# Reading the interface between a minibinder and an archaeal M67 metallopeptidase

The surface this binder covers is formed mostly by two target helices and their neighboring loops, where aromatic and aliphatic side chains lie among glutamates and lysines. The target is an M67 family metallopeptidase from a Candidatus Bathyarchaeota archaeon, and the 64-residue binder lays two helices across it. All structures and binding changes here are computed predictions, not measurements.

Target sequence: MYESWDTDFIVKMSLDQVNLLIEEARRKFPIEICGGLFGIINGKEVLVKKISFLRNVLASRELFEVDPEEFLAEFIKSEREGLQHIGFFHSHPGTTEPSKIDLKFMELWPGTIWLIISSLNRNIAAYRIVNGKLRLVYIRILHV

Starting binder: MSEETKRRLLRKLERAEKKAERLEEEAEREIEEGEDVEENRKIMTAAKRQKSSVERMIELAEQQ

Predicted starting complex, target first:
Amino acid sequence: MYESWDTDFIVKMSLDQVNLLIEEARRKFPIEICGGLFGIINGKEVLVKKISFLRNVLASRELFEVDPEEFLAEFIKSEREGLQHIGFFHSHPGTTEPSKIDLKFMELWPGTIWLIISSLNRNIAAYRIVNGKLRLVYIRILHV
Amino acid sequence: MSEETKRRLLRKLERAEKKAERLEEEAEREIEEGEDVEENRKIMTAAKRQKSSVERMIELAEQQ
Repeated sequence: MYESWDTDFIVKMSLDQVNLLIEEARRKFPIEICGGLFGIINGKEVLVKKISFLRNVLASRELFEVDPEEFLAEFIKSEREGLQHIGFFHSHPGTTEPSKIDLKFMELWPGTIWLIISSLNRNIAAYRIVNGKLRLVYIRILHV
Repeated sequence: MSEETKRRLLRKLERAEKKAERLEEEAEREIEEGEDVEENRKIMTAAKRQKSSVERMIELAEQQ
């Protein structure tokens, strides 16, 4: 996998949000968690305001699929709260690197942020597809 | 949901649907050519599921 940083793009998250994702991924292990990210998009900076855990209809260690009814309901609810859909997240047992299948799915949603959480390694990484290329996205932790 | 937001959402969903369809077709072609058959079966199955999921999202969004 060719990795390059999207140095102009920043995802802002609180430490509590990052810990929430990691703790839930560990709690549900070996089942992958997934869901939506909602917040404020201002150019190349995104602020995550809401993390919505959604049902993984596949109940699998290797694959995930977000429940479409739950996603749309959360999208509509978030829009009413003034929040935009930023992207998605899901967990892996070990690595935060996207699988080949993950890469194909990221291409379906160009420009969205994808967070991958490692249940066992307790870490998180952010990605997006830019012009057909995978880019690592910097996560800035906010201390407020 | 505002009509502007609904239109924007539907455009994203319809694009995702078309891309999922292309991904499924690409995986089918790779399988027929004998390229990475097991991996492409997984991709094809996942693309079919994603297409169906997005189609359901479109149906739900249109009802809003």

Each mutant carries one edit to the binder and is compared with the baseline, the best design up to that point.

## 1. Position 50

With phenylalanine in place of Gln50, in the binder's second helix, computed binding goes down sharply. The ring keeps glutamine's contacts with target Phe105 and Leu108 and adds Trp109, but binder Ala16 loses Trp109 and binder Arg49 stops lying against target Glu65. A bulky ring that cannot hydrogen-bond may suit this partly polar spot poorly.

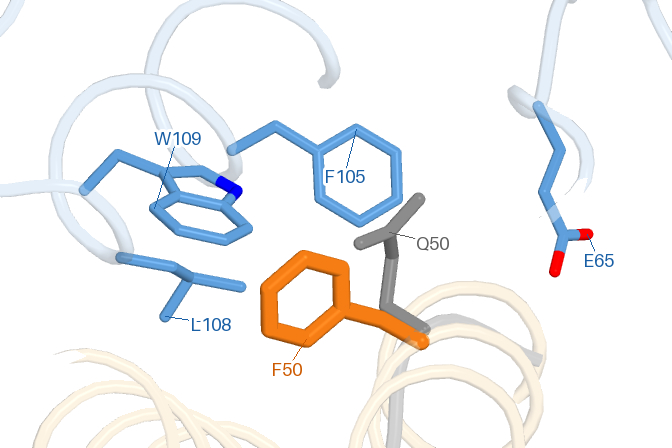
Phenylalanine (orange) in place of Gln50 (gray), with target Glu65, Phe105, Leu108 and Trp109 in blue. In every panel, a dashed line is a polar contact in that particular model; the text goes by what most predictions agree on, which may be fewer bonds.

## 2. Position 9

Tryptophan in place of Leu9, in the first helix, underperforms in silico. Leucine rests against target Phe75, while tryptophan also reaches Phe71 and Trp109. The extra contacts don't explain the decline, though the large ring may fit awkwardly among these aromatics.

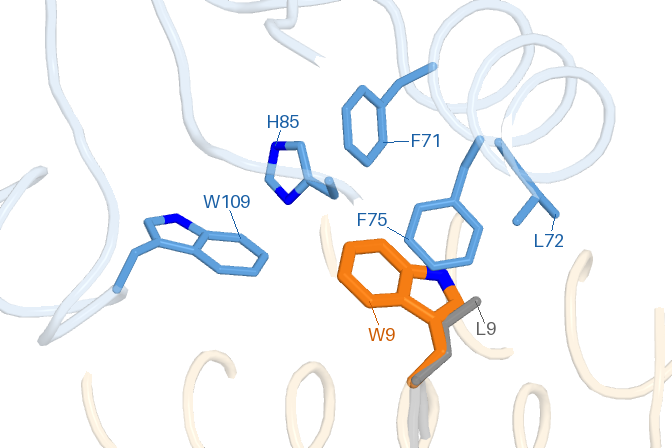
Tryptophan in place of Leu9, near target Phe71, Phe75 and Trp109.

## 3. Position 57

Isoleucine in place of Met57 leaves computed binding about level. Both side chains sit against target Pro68 and Phe71 from the second helix, so another hydrophobe of similar size apparently does the same job.

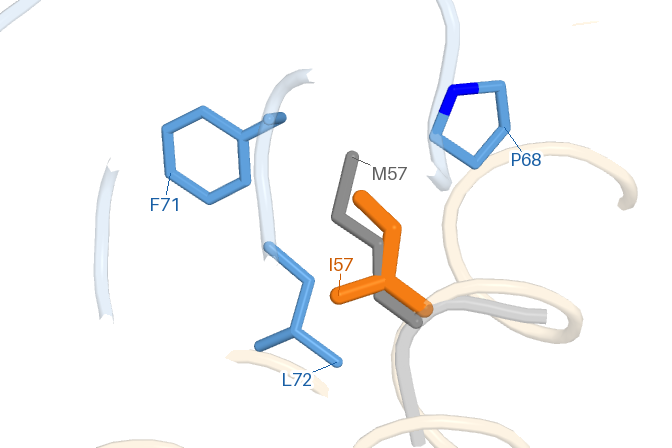
Isoleucine in place of Met57, beside target Pro68, Phe71 and Leu72.

## 4. Position 50

Arginine in place of Gln50 makes little difference to the prediction. It keeps target Phe105, gives up Leu108, meets Glu65 and hydrogen-bonds to the backbone of target Phe64. The new polar contacts may simply offset the lost hydrophobic one.

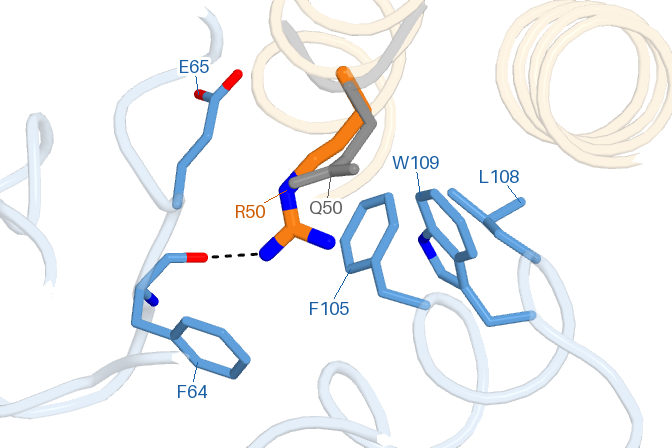
Arginine in place of Gln50, with target Phe64, Glu65, Phe105 and Leu108.

## 5. Position 5

Expected affinity holds steady with alanine in place of Thr5. Either residue touches target Glu79 from the start of the first helix, which suggests that threonine's hydroxyl contributes little.

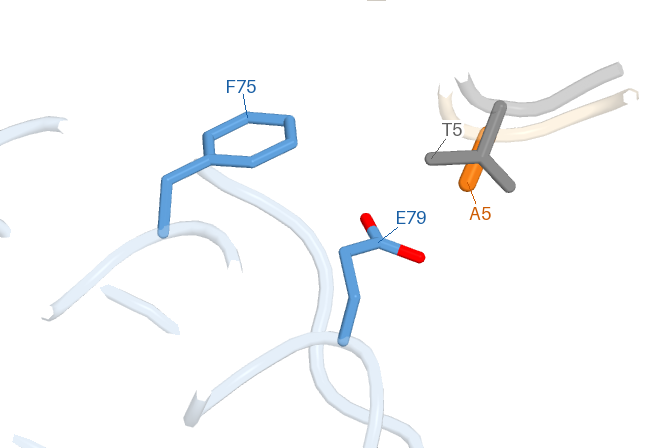
Alanine in place of Thr5, near target Phe75 and Glu79.

## 6. Position 20

Glutamate in place of Ala20 is a much poorer predicted binder. This first-helix position still touches target Leu108, but binder Gln50 loses that leucine and binder Lys19 loses target Pro110. A longer, charged side chain against a hydrophobic residue probably both crowds its neighbors and is costly to strip of water.

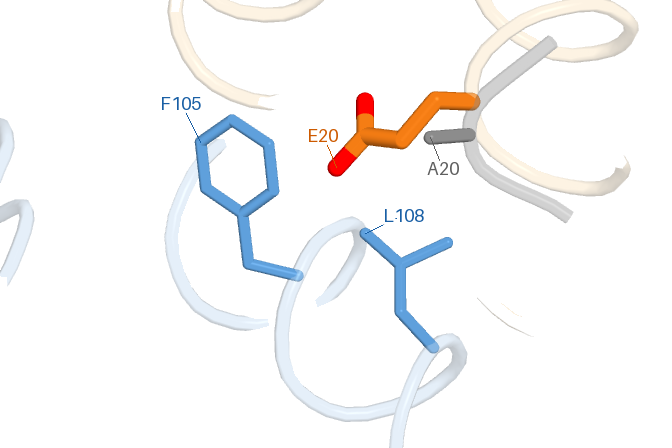
Glutamate in place of Ala20, beside target Phe105 and Leu108.

## 7. Position 36

Glutamate in place of Asp36 finishes roughly even with the baseline in silico. From the loop between the binder's helices, aspartate only grazes target Lys100, whereas the longer glutamate forms a salt bridge with it. Exposed ion pairs compete with water, which may be why this one earns nothing.

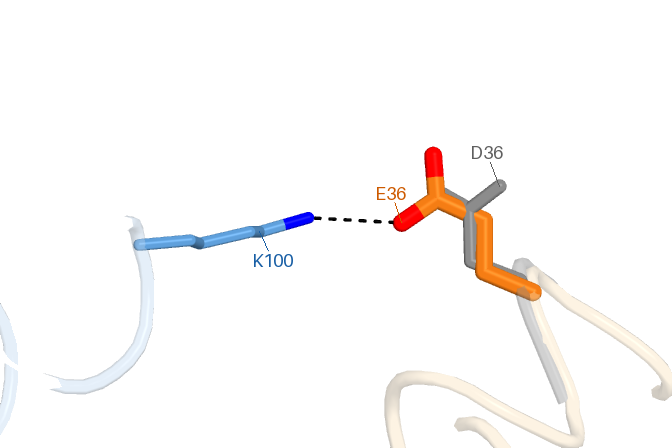
Glutamate in place of Asp36, with target Lys100.

## 8. Position 13

Alanine in place of Leu13 is expected to reduce affinity. Leucine reaches from the first helix to target Trp109, while alanine makes no lasting contact with the target. The likely cost is the lost hydrophobic cover over the tryptophan ring.

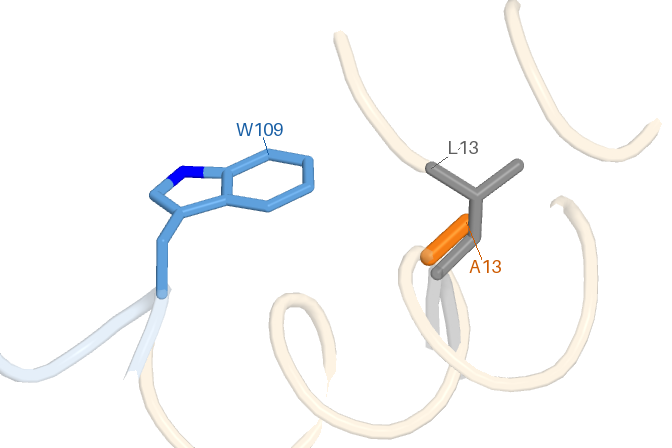
Alanine in place of Leu13, with target Trp109.

## 9. Position 61

With leucine in place of Ala61, computed binding hardly moves. Both residues meet target Leu72 from the end of the second helix. The larger side chain finds no new partner, so there seems to be room here but little to gain by filling it.

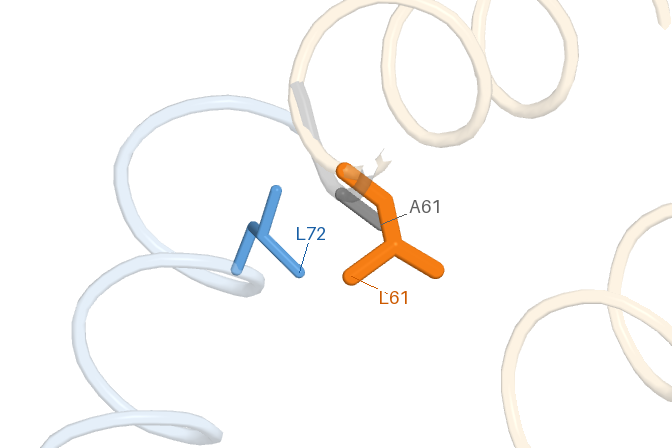
Leucine in place of Ala61, next to target Leu72.

## 10. Position 50

Histidine in place of Gln50 comes out ahead in the prediction and joins the baseline. It keeps target Phe105 and Leu108, and it both touches and hydrogen-bonds to Glu65 and Trp109. Nearby, binder Lys12 gains target Trp109 and binder Leu23 gains Leu108, although binder Arg49 loses its salt bridge to Glu65.

Histidine plausibly succeeds by combining a compact ring with polar nitrogens. Phenylalanine offers a ring without hydrogen bonds, and arginine bonds elsewhere while letting go of target Leu108.

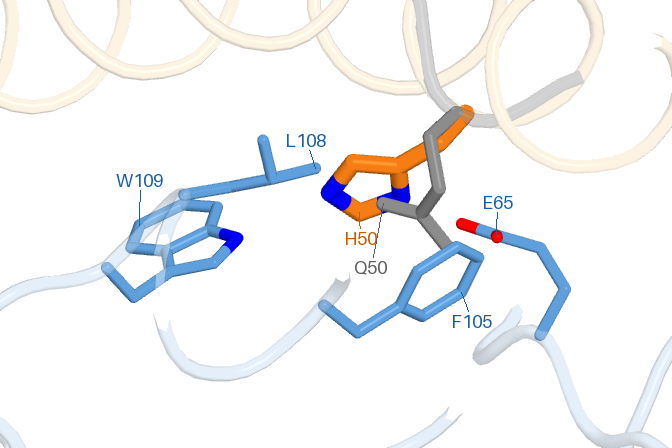
Histidine in place of Gln50, among target Glu65, Phe105, Leu108 and Trp109.

## 11. Position 45

Alanine in place of Thr45 has no real effect on the His50 baseline's predicted affinity. Neither residue at this second-helix position keeps a contact with the target, so the interface has little to respond to.

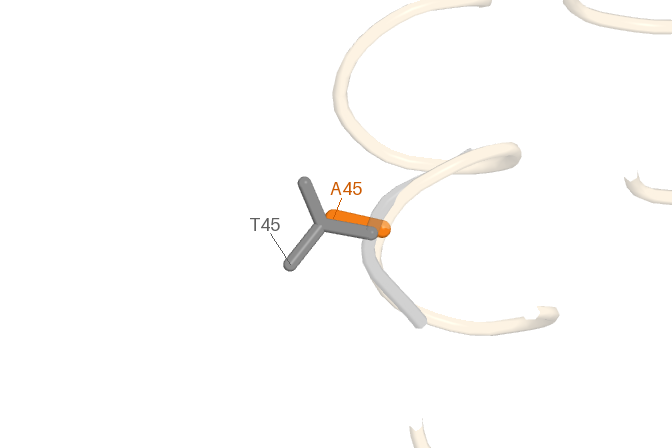
Alanine in place of Thr45, with no target residue close enough to draw.

## 12. Position 39

Computed binding drops with serine in place of Glu39. Glutamate lies along target Lys100 from early in the second helix, and serine hardly reaches it. No salt bridge is modelled for this glutamate, so its length may matter as much as its complementary charge.

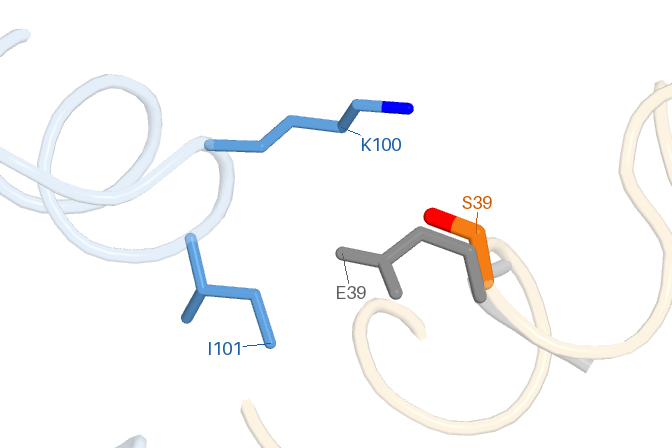
Serine in place of Glu39, near target Lys100 and Ile101.

## 13. Position 20

Isoleucine in place of Ala20 comes out behind in the prediction. Alanine only brushes target Leu108 in this baseline. Isoleucine makes firmer contact, but binder Leu23 and His50 both lose that leucine, and binder Lys19 loses target Pro110. Since glutamate also disturbs the neighbors, size looks like the shared problem, with charge perhaps adding to it.

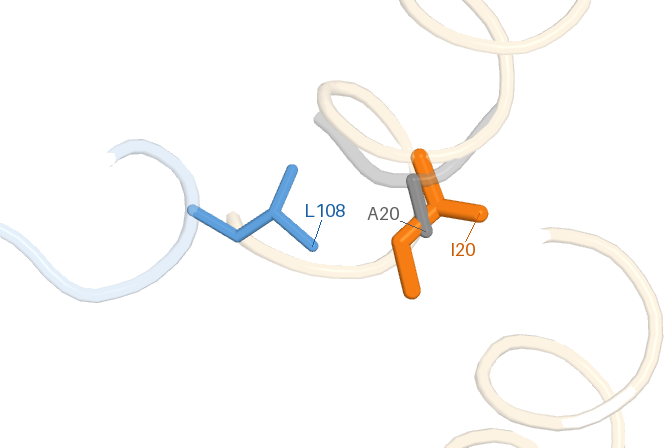
Isoleucine in place of Ala20, beside target Leu108.

## 14. Position 9

Lysine in place of Leu9 underperforms badly in silico. Leucine sits against target Phe75, but the mutant's complex cannot be placed with confidence, so its contacts are unknown. A charge is presumably unwelcome on this hydrophobic patch. Taken with the tryptophan result, the site seems to prefer a medium-sized nonpolar residue.

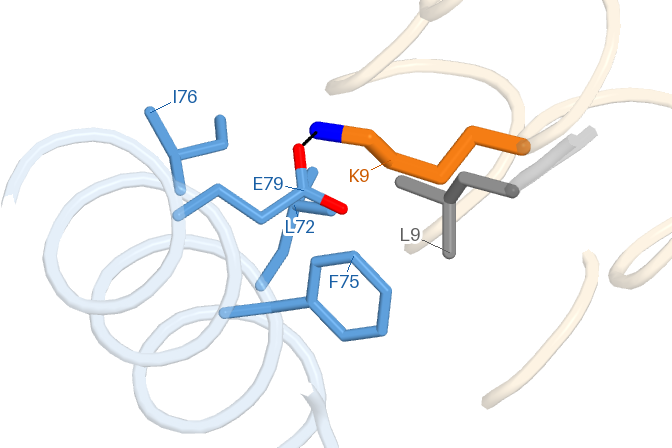
Lysine in place of Leu9, with target Leu72, Phe75, Ile76 and Glu79.

## 15. Position 53

The prediction is essentially unchanged by alanine in place of Ser53, in the second helix. Serine's hydrogen bond to target Glu65 disappears, but alanine still touches that residue and adds target Pro68. The bond appears dispensable, perhaps because binder His50 also engages the glutamate.

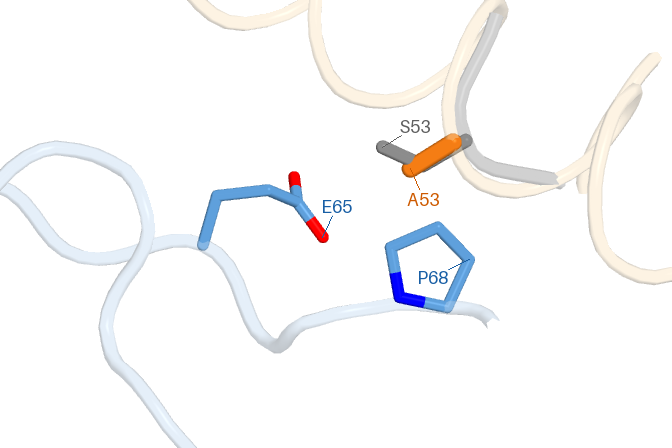
Alanine in place of Ser53, near target Glu65 and Pro68.

## 16. Position 46

Tyrosine in place of Ala46 gives a poorer predicted binder. From the second helix it keeps alanine's contact with target Phe105, adds Ile101 and hydrogen-bonds to the backbone of target Phe64. However, binder Glu39 loses target Lys100. The bulky ring may prop this end of the helix away from the surface.

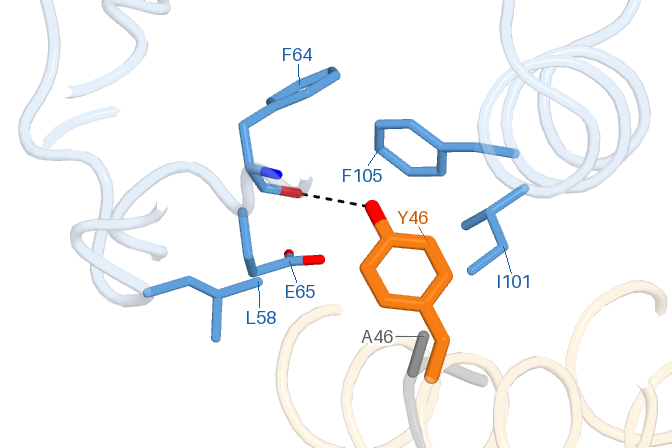
Tyrosine in place of Ala46, with target Phe64, Ile101 and Phe105.

## 17. Position 57

With aspartate in place of Met57, expected affinity falls. Aspartate retains target Pro68 but loses Phe71, and binder Lys12 slips off target Trp109. Isoleucine keeps both of methionine's partners and is tolerated, so the position probably needs nonpolar reach that a short acid cannot supply.

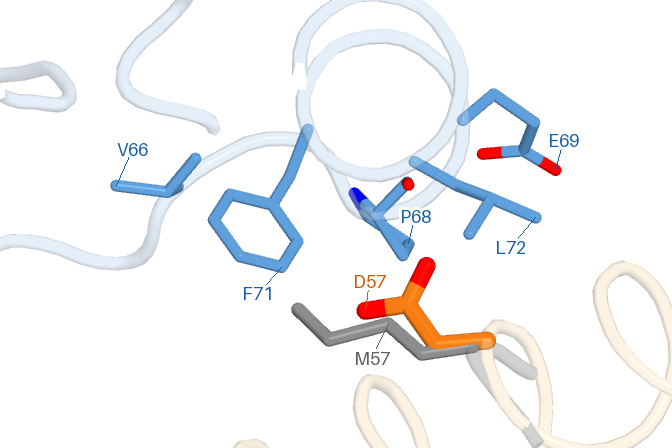
Aspartate in place of Met57, near target Pro68, Glu69 and Phe71.

## 18. Position 16

Valine in place of Ala16 outperforms the baseline in silico and is carried forward alongside His50. Alanine touches only target Trp109, while valine spans both Leu108 and Trp109 from the first helix. No other contact is lost, suggesting that the two added methyl groups fill spare hydrophobic space without crowding.

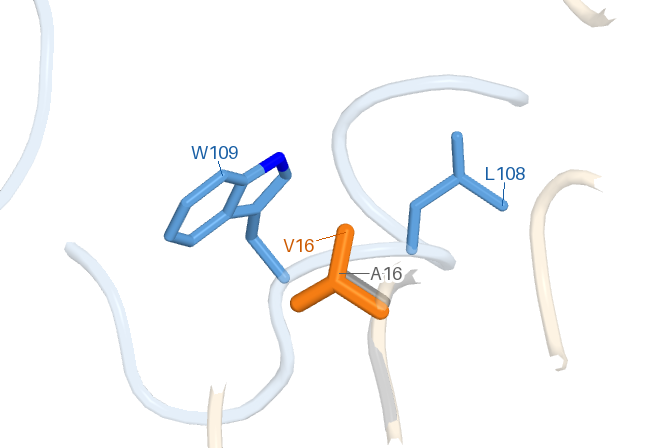
Valine in place of Ala16, against target Leu108 and Trp109.

## 19. Position 12

Glutamine in place of Lys12 neither raises nor lowers computed binding appreciably, so lysine stays. Both lie against target Trp109 from the first helix, implying that this contact depends on the side chain's carbon atoms more than on its charge.

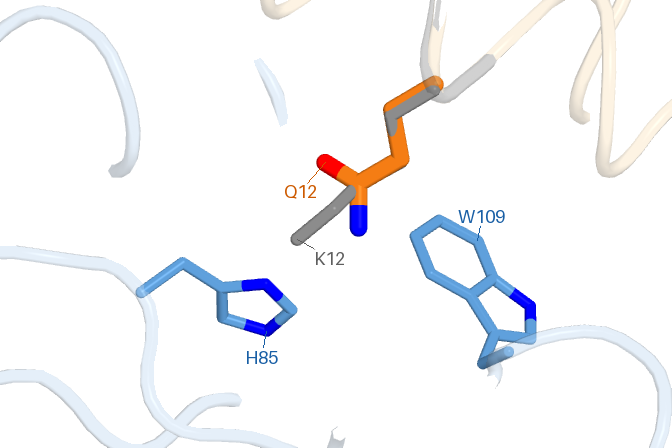
Glutamine in place of Lys12, with target His85 and Trp109.

## What this target wants from a binder

The best design is mutant 18, with histidine in place of Gln50 and valine in place of Ala16. It is a far better predicted binder than the starting design, and its interface is modelled with confidence.

Final binder: MSEETKRRLLRKLERVEKKAERLEEEAEREIEEGEDVEENRKIMTAAKRHKSSVERMIELAEQQ

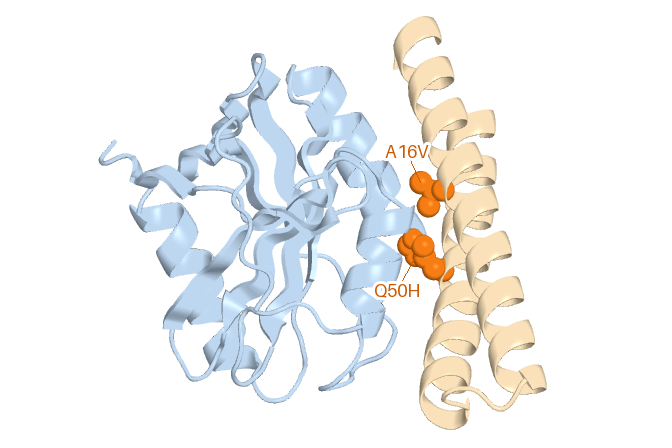
The final complex, with the target pale blue, the binder pale orange and the side chains of binder Val16 and His50 as orange spheres.

The predictions favor closely fitted cover over target Phe105, Leu108 and Trp109. On the binder, that means leucine at 13, a small branched hydrophobe at 16 and histidine at 50, whose ring also hydrogen-bonds to target Glu65 and Trp109.

A second hydrophobic patch, around target Pro68, Phe71 and Phe75, favors leucine at binder position 9 and methionine or isoleucine at 57. At the edge of the site, binder position 39 does better with a glutamate that reaches target Lys100 than with serine. Binder positions 5, 12, 36, 45, 53 and 61 each tolerate the one alternative tried.

The predictions argue against charge at binder positions 9, 20 and 57, against trimming 13 or 39, and against large aromatics at 9 and 46 or phenylalanine at 50. Alanine remains the favored residue at 20 and 46. Across these mutants, an added contact is no guarantee of better computed binding, especially when it costs neighboring residues their own.